The target is a HicA family toxin from a type II toxin-antitoxin system of Bacillota. Its binding site combines a helical face with neighboring loops and mixes aromatic side chains with polar and acidic ones.

Target sequence: MTTDPMEKDVLEGILERKGFTHLNVRKHGNHLVIYSVEDDEKVNRARLTKVTAQYYQLGMADHRGKWESTPFRGTMDEMVTLLTNDFAFALAPW

The binder is an antibody Fv, numbered sequentially along each chain, and starts as: VH: QVQLVQSGAEVKKPGASVKVSCKAFGYTFTDYGIHWVRQAPGQGLEWVGWIISLTGYTNYAQKFQGRVTMTRDTSISTAYMELSRLRSDDTAVYYCARLTFVYGSLAIWGQGTMVTVSS VL: DIQMTQSPSSVSASVGDRVTIACRASESVGKALNWYQQRPGKAPQLLIYAASRLQSGVPSRFSGSGSGTDFTLTINSLQPEDFATYYCQQQYGMTLTFGGGTKLEIK

Co-folded model of the target and the binder:
Amino acid sequence: MTTDPMEKDVLEGILERKGFTHLNVRKHGNHLVIYSVEDDEKVNRARLTKVTAQYYQLGMADHRGKWESTPFRGTMDEMVTLLTNDFAFALAPW
Amino acid sequence: QVQLVQSGAEVKKPGASVKVSCKAFGYTFTDYGIHWVRQAPGQGLEWVGWIISLTGYTNYAQKFQGRVTMTRDTSISTAYMELSRLRSDDTAVYYCARLTFVYGSLAIWGQGTMVTVSS
Amino acid sequence: DIQMTQSPSSVSASVGDRVTIACRASESVGKALNWYQQRPGKAPQLLIYAASRLQSGVPSRFSGSGSGTDFTLTINSLQPEDFATYYCQQQYGMTLTFGGGTKLEIK
């Protein structure tokens, strides 16, 4: 199942409301990729991989830009809560 | 005011278990996970593990795998850490902490719980 | 688990001195590195997060730098309240580990 453009805009909106205005979202297949632009370079931070129509799996980018899956799955709002509250270190501006 | 309040000091014999509680105040408990960190007398900080308050998912430092159990009761906003098969080198102050905050680690720590293991 | 090695284990210094404390990770942690100050008998307090960002209320004489495996905490112009133990701590992924600590003592 692929992501759609509205899901990207929803995720960006949630992140902006939570104060993460430096983060952008792009769609890539069944992924919503969260990234920032640091010194004109895109830096991947996290992604939500669509599992069902309403449920996502959280993934984290490592320092080399490779993806590591987490065991966490839930709604977009639940995954963003984990990111912003328990994994906020991965989202900080550089 | 955001606060973490821990249960009182414990004295245990080798081979026993201890269960330390950590009650959260001033925030929505399920929004942030609880980390457990210990410090033996005169020694450094040692991360024990973490529980995600929302899901109950746990992750433990390898050293404690098989001896530690972390749980929570969301109805009373309380996290628990239980350490079994205690030995004298488990003597330490055990802290709970909320290490997640905007752009970094949380600055909120419980007051600590002294656990003494002696024969 | 990622191992954190902190050096030196202790340092003696005077008020007004500049002190540098090093922290090395066994694997790259990117910028997922925090620094804590602990006064005797107190819980640790966050100083620096994301390797170089000061926590709110932390004086500007504290600074952090580094990425990957090698990190540094610098305290410029030591004050009497800075004599404490300092810990680095990694937050890469699902596990955390602390360095062994650096005790900063008054000379």
């Amino acid at each position: 199942m692929t992501t759609d453009p509205m899901e990207k805009d929803v995720l960006e909106g949630i992140l902006e409301r939570k104060g993460f205005t430096h983060l952008n979202v792009r769609k890539h297949g069944n992924h919503l990729v969260i990234y920032s632009v640091e010194d004109d370079e895109k830096v991947n931070r996290a992604r939500l991989t669509k599992v069902t129509a309403q449920y996502y799996q959280l993934g984290m980018a490592d320092h080399r830009g490779k993806w590591e899956s987490t065991p966490f799955r839930g709604t977009m709002d639940e995954m963003v809560t984990l990111l912003t509250n328990d994994f906020a270190f991965a989202l900080a501006p550089w | 005011q955001v606060q973490l309040v821990q249960s009182g000091a414990e004295v245990k014999k080798p081979g026993a278990s201890v269960k330390v509680s950590c009650k959260a105040f001033g925030y929505t408990f399920t929004d942030y996970g609880i980390h457990w960190v210990r410090q033996a007398p005169g020694q450094g900080l040692e991360w024990v593990g973490w529980i995600i308050s929302l899901t109950g998912y746990t992750n433990y430092a390898q050293k404690f795998q098989g001896r530690v159990t972390m749980t929570r009761d969301t109805s009373i906003s309380t996290a628990y850490m239980e350490l079994s098969r205690l030995r004298s080198d488990d003597t330490a102050v055990y802290y709970c902490a909320r290490l997640t905050f905007v752009y970094g680690s949380l600055a909120i720590w419980g007051q600590g719980t002294m656990v003494t293991v002696s024969s | 688990d990622i191992q954190m090695t902190q050096s030196p284990s202790s340092v003696s210094a005077s008020v007004g001195d500049r002190v540098t404390i090093a922290c090395r990770a066994s694997e790259s942690v990117g910028k997922a590195l925090n620094w804590y100050q602990q006064r005797p008998g107190k819980a640790p307090q966050l100083l620096i997060y994301a390797a170089s960002r000061l926590q709110s209320g932390v004086p500007s004489r504290f600074s952090g730098s580094g990425s990957g495996t090698d990190f540094t905490l610098t305290i410029n112009s030591l004050q009497p309240e800075d004599f404490a133990t300092y810990y680095c701590q990694q937050q890469y992924g699902m596990t955390l580990t602390f360095g062994g600590g650096t005790k900063l003592e008054i000379k």

Binder residues are labeled VH or VL throughout. Initially, CDR-H1 forms backbone hydrogen bonds with target Asn85 and Asp86, CDR-H2 and CDR-L3 cover target Phe72 and Phe87, and CDR-H3 reaches the loop around target Pro93. All structures and binding effects here are computed, not measured, and may be mistaken.

In the first trial, if VH Phe101→Asp is introduced, binding is predicted to stay about the same. This CDR-H3 phenylalanine only grazes target Asn85 and Ala88, and aspartate only grazes target Thr84, so the ring probably contributes little. The starting design remains the parent, the best design so far, on which each trial builds.

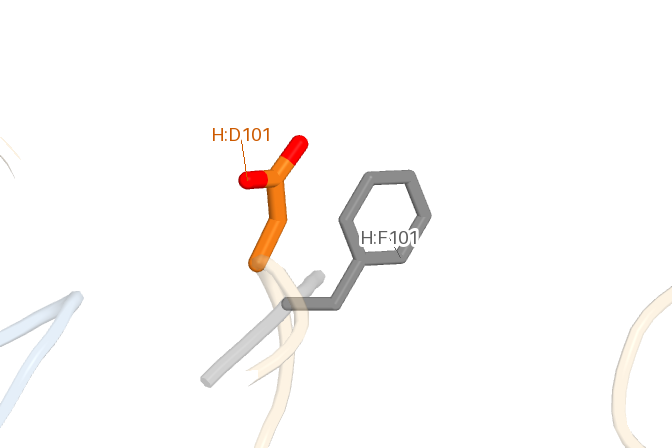
VH Phe101→Asp, with the old binder laid onto the new pose, the old side chain gray and the new orange; target residues, blue in close-ups, are too distant to appear. The close-ups each come from a single predicted structure, whose polar contacts are dashed; a bond that most other predictions lack is treated as absent in the text.

Together, VH Ile52→Leu and VL Tyr92→Phe leave the predicted hold on the target far looser. In the parent, VH Ile52 rests against target Phe72 and Leu82, and VL Tyr92 against target Asp62. The variant cannot be placed reliably, so the altered branching, the missing hydroxyl or both could be responsible. Neither mutation is kept.

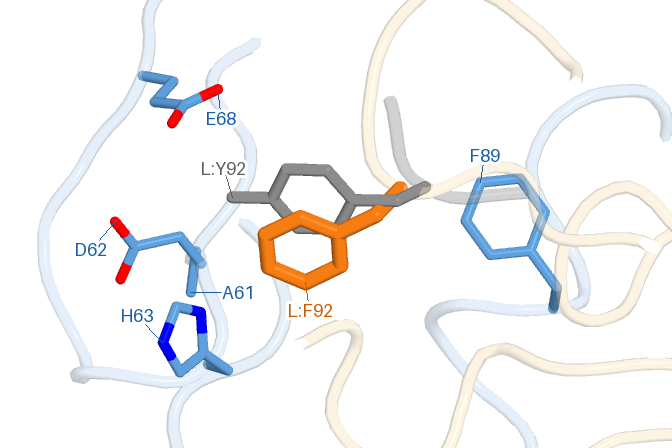
VL Tyr92→Phe, laid onto the parent's pose, with target Ala61, Asp62, His63, Glu68 and Phe89.

There is reason to expect that VL Leu96→Ala makes binding neither stronger nor weaker. Neither side chain at this CDR-L3 position steadily meets the target. VL Tyr92 gains a hydrogen bond to the backbone of target His63 without evident benefit, and the parent stands.

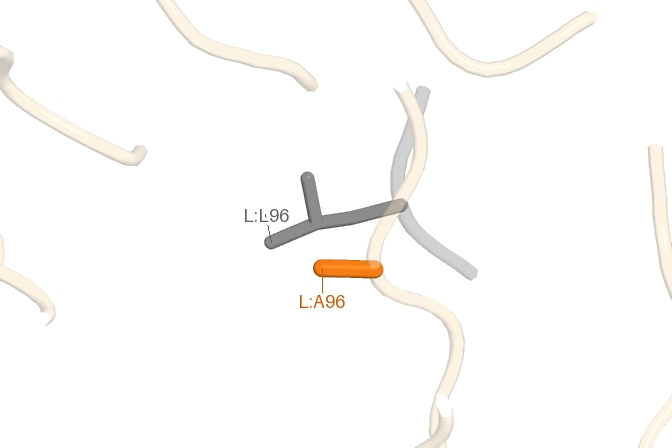
VL Leu96→Ala, with no target residue near enough to draw.

When VL Gly30→Ser is modeled, the complex is destabilized, and the mutation is dropped. The CDR-L1 glycine only brushes target His63, and the variant has no dependable pose, so contacts do not explain the loss.

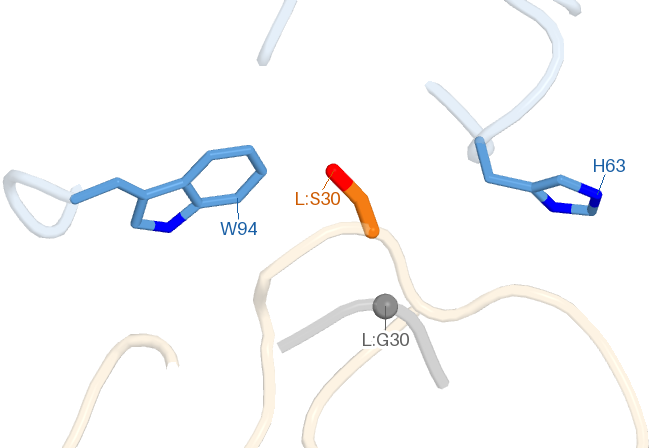
VL Gly30→Ser with target His63 and Trp94.

If VL Met94→Phe is introduced, binding is expected to improve. Methionine in CDR-L3 lies against target Phe72 and Phe87; phenylalanine keeps both and adds target Thr70 and Pro71. A broad, rigid ring plausibly covers this aromatic patch better than a flexible chain. This variant becomes the parent.

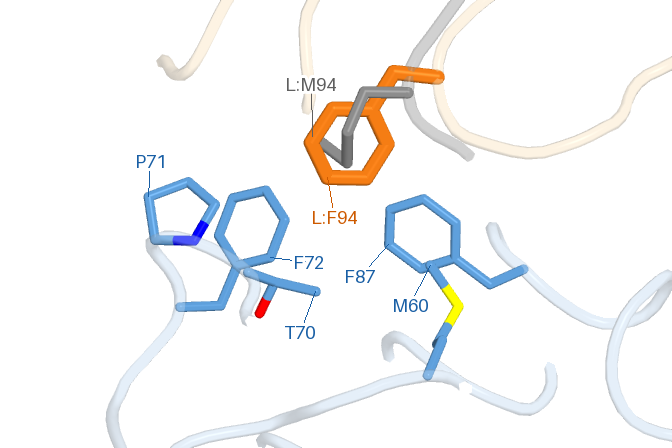
VL Met94→Phe with target Met60, Thr70, Pro71, Phe72 and Phe87.

VH Tyr57→Val with VH Phe101→Gly leaves the computed hold tighter. In CDR-H2, valine retains target Phe72 but gives up target Pro71, while VH position 101 stays marginal. Elsewhere, VH Ile52 replaces VH Trp50 against target Asp86 and VL Phe94 reaches target Met60, while VL Gln91 and VL Tyr92 release target Phe89 and Asp62. Smaller side chains may let the loops settle differently, though neither mutation can be credited alone. Both carry forward.

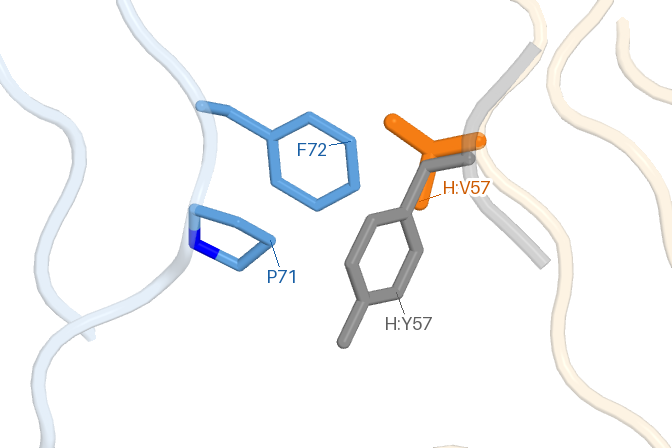
VH Tyr57→Val with target Pro71 and Phe72.

There is reason to expect that VH Val102→Phe with VL Phe94→Ile makes binding much weaker. In the parent, VH Val102 meets target Phe20, and VL Phe94 meets target Met60 and Phe87. Crowding at the first position or lost coverage at the second is plausible, but no trustworthy pose emerges to tell them apart. The pair is discarded.

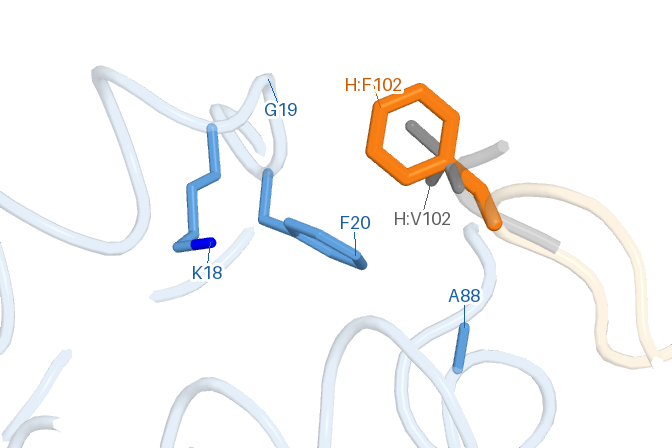
VH Val102→Phe with target Lys18, Gly19, Phe20 and Ala88.

When VH Gly101→Met is modeled, the complex is destabilized. Glycine skims target Thr84, and methionine adds only glancing contact with target Asn85 and Ala88. The longer side chain may cost the loop room or flexibility while burying little surface. Glycine stays.

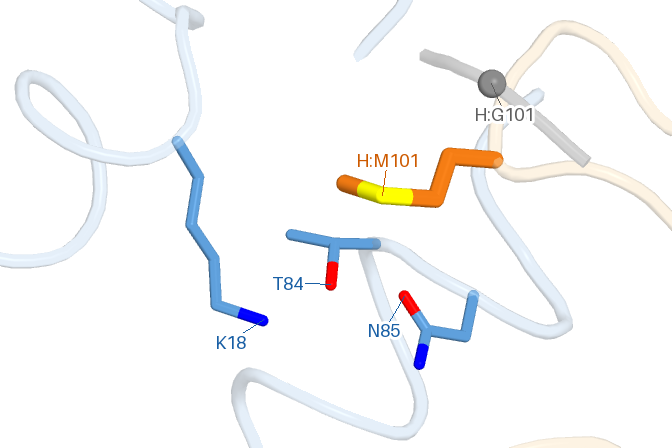
VH Gly101→Met with target Lys18, Thr84 and Asn85.

If VH Ile52→Trp and VL Phe94→Asp are introduced, predicted binding weakens sharply. The parent's isoleucine nestles among target Phe72, Leu82, Asp86 and Phe87, and its phenylalanine covers target Met60 and Phe87. The variant's placement is uncertain, but tryptophan may be too bulky, and burying a charge against nonpolar groups is generally costly. The parent is unchanged.

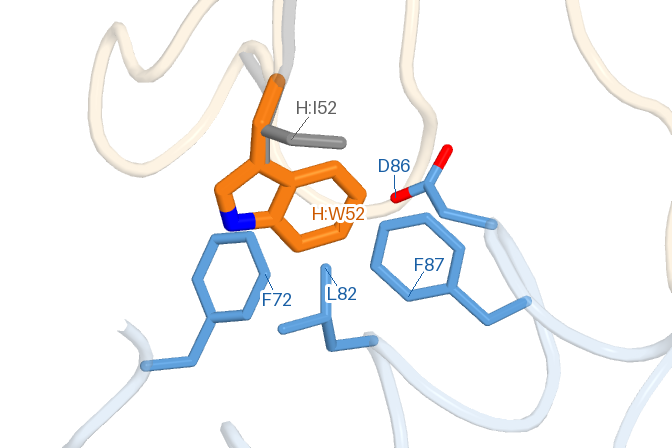
VH Ile52→Trp, laid onto the parent's pose, with target Phe72, Leu82, Asp86 and Phe87.

VH Tyr32→Leu leaves the modeled hold looser. Both CDR-H1 side chains lean on target Asn85, but VH Leu54 loses target Glu78. Gains elsewhere, including a salt bridge from VL Glu27 to target Arg64, evidently do not compensate. A flat ring may suit the asparagine amide better, and tyrosine is retained.

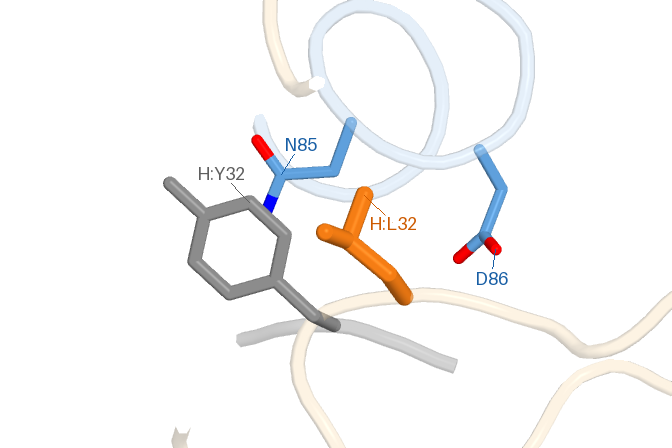
VH Tyr32→Leu with target Asn85 and Asp86.

There is reason to expect that VH Tyr32→Thr with VH Gly101→Glu makes binding far weaker. Threonine scarcely reaches target Asn85 and Asp86, glutamate merely skims target Thr84, and VH Leu54 again loses target Glu78, although CDR-L3 gains contacts. This fits a preference for the ring at VH position 32, but the glutamate may share the blame. Neither mutation advances.

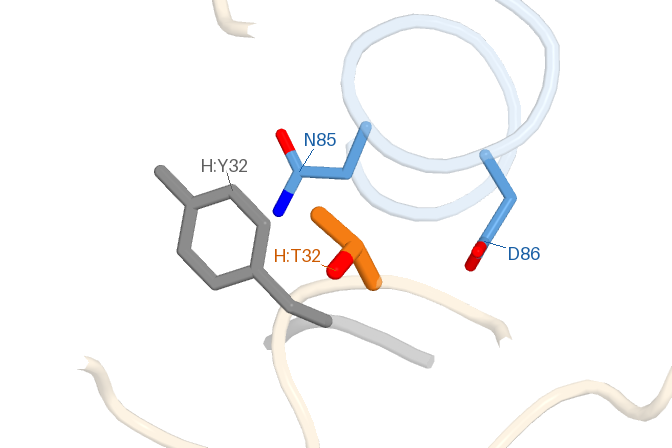
VH Tyr32→Thr with target Asn85 and Asp86.

When VH Gly33→Asn and VH Leu54→Asn are modeled, the complex is greatly destabilized. The parent's glycine makes a backbone hydrogen bond to target Asp86, and its leucine lies along target Glu78. An added side chain might disturb the former and a polar one the latter, though the variant yields no reliable structure to check. Both are set aside.

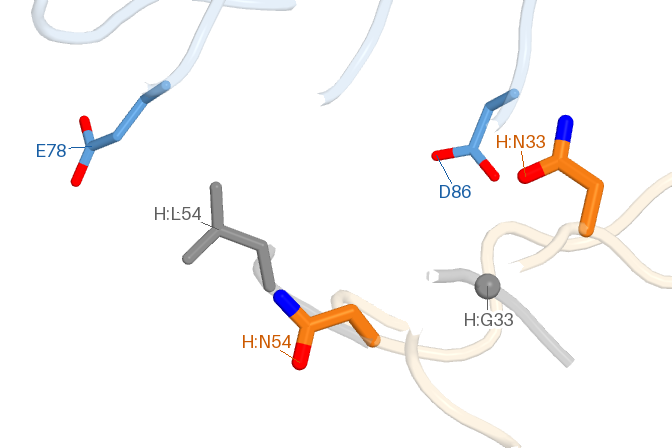
VH Gly33→Asn and VH Leu54→Asn with target Glu78 and Asp86.

If VL Gly30→Lys is introduced, binding is predicted to improve greatly. Neither residue keeps steady contact with the target, yet VH Tyr103 and VL Ala32 now meet target Trp94, and VL Phe94 gains target Phe89. The effect appears indirect, perhaps through loop shape or charge. Serine fares worse here in an earlier parent, so simply replacing glycine is unlikely to be the explanation. Lysine joins the parent.

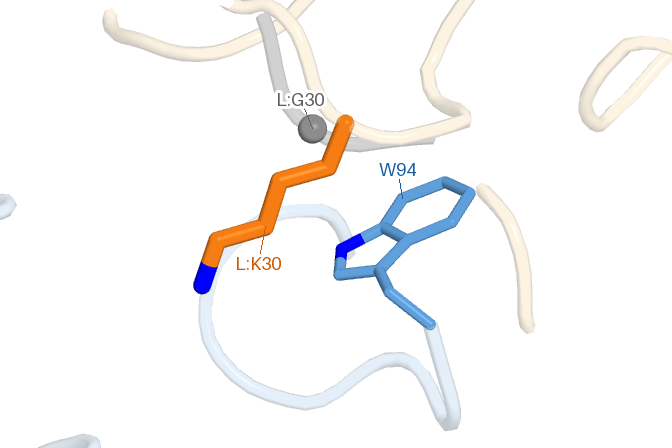
VL Gly30→Lys with target Trp94.

VH Tyr103→His leaves the predicted hold much looser. The CDR-H3 tyrosine spreads over target Ala92, Pro93 and Trp94, whereas histidine only brushes target Ala88, Ala92 and Pro93. VL Phe94 also loses target Phe89, and contacts gained elsewhere do not make up the difference. The smaller, more polar ring probably covers this nonpolar loop poorly, and tyrosine stays.

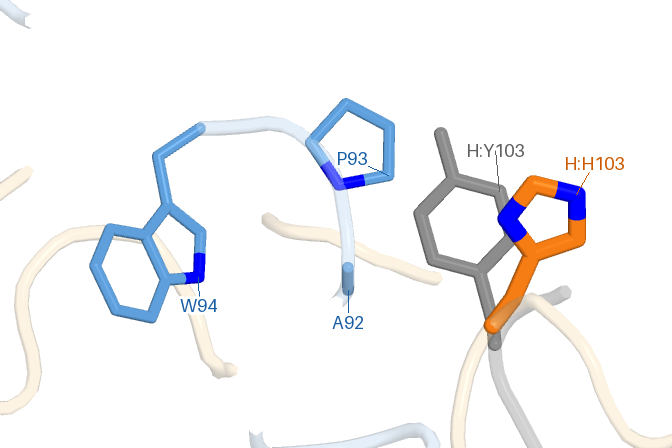
VH Tyr103→His with target Ala92, Pro93 and Trp94.

There is reason to expect that VH Thr55→Phe with VL Tyr92→Leu makes binding stronger. Threonine in CDR-H2 hardly reaches target Phe72, while phenylalanine sits against both it and target Met79. VL position 92 remains at the fringe of target Phe89 and Trp94. The contacts suggest added hydrophobic burial, but the two mutations are not tested separately. Both enter the parent.

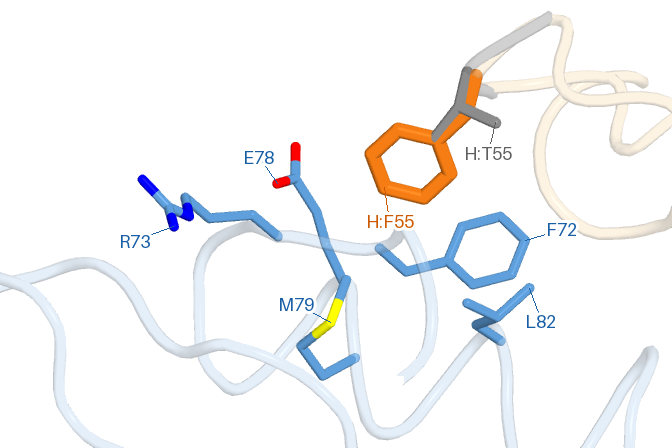
VH Thr55→Phe with target Phe72, Arg73, Glu78, Met79 and Leu82.

When VH Leu54→Tyr is modeled, the stability of the complex is essentially unaffected. Tyrosine keeps the contact with target Glu78 and adds a hydrogen bond to it, but VH Asp31 loses target Thr81 and VL Lys31 loses target Trp94. These changes may cancel, especially as a hydrogen bond must compete with water. Leucine is retained.

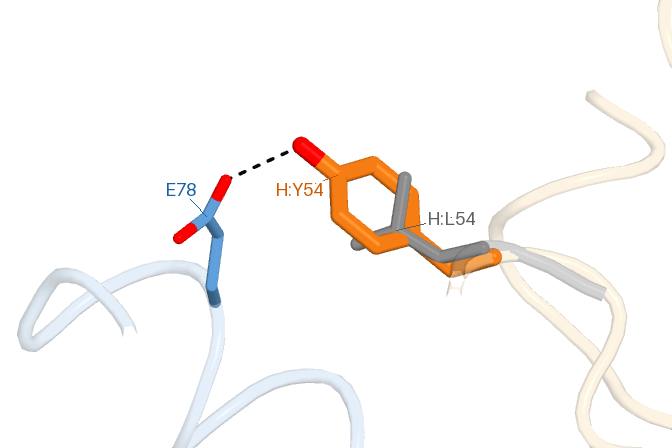
VH Leu54→Tyr with target Glu78.

The best design overall carries VH Thr55→Phe, Tyr57→Val and Phe101→Gly, with VL Gly30→Lys, Tyr92→Leu and Met94→Phe. It is predicted to bind far better than the start, and its interface is modeled with confidence.

Final sequence: VH: QVQLVQSGAEVKKPGASVKVSCKAFGYTFTDYGIHWVRQAPGQGLEWVGWIISLFGVTNYAQKFQGRVTMTRDTSISTAYMELSRLRSDDTAVYYCARLTGVYGSLAIWGQGTMVTVSS VL: DIQMTQSPSSVSASVGDRVTIACRASESVKKALNWYQQRPGKAPQLLIYAASRLQSGVPSRFSGSGSGTDFTLTINSLQPEDFATYYCQQQLGFTLTFGGGTKLEIK

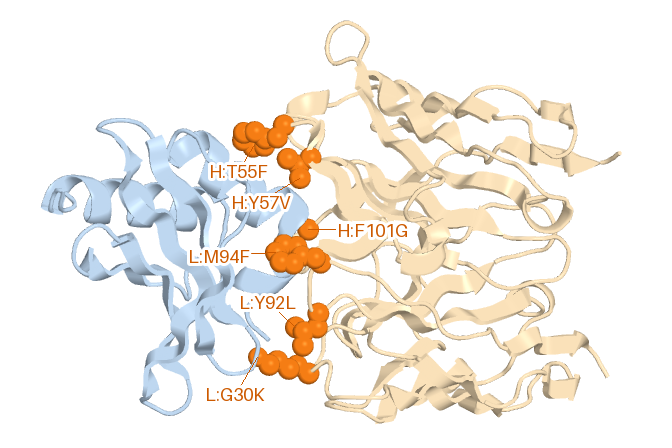
The final complex, with the target pale blue, the binder pale orange and side chains that differ from the start as orange spheres.

The predictions favor a binder that covers two nonpolar regions. The patch around target Phe72 and Phe87 takes aromatic and aliphatic side chains: VL Phe94, VH Trp50, VH Ile52, VH Phe55 and VH Val57, the last two supported only as members of paired mutations. The loop from target Ala92 to Trp94 takes the large ring of VH Tyr103, apparently with indirect help from VL Lys30. On the helix, target Asn85 and Asp86 pair with the CDR-H1 backbone, where the favored designs keep VH Tyr32 and VH Gly33, and glycine suits nearby VH position 101.

The predictions argue against histidine at VH 103, leucine at VH 32, methionine at VH 101 and serine at VL 30. Less certainly, because the evidence comes from pairs, they also discourage reshaping VH Ile52, enlarging VH Gly33 or VH Val102, and trading the ring of VL Phe94 for a branched or charged side chain.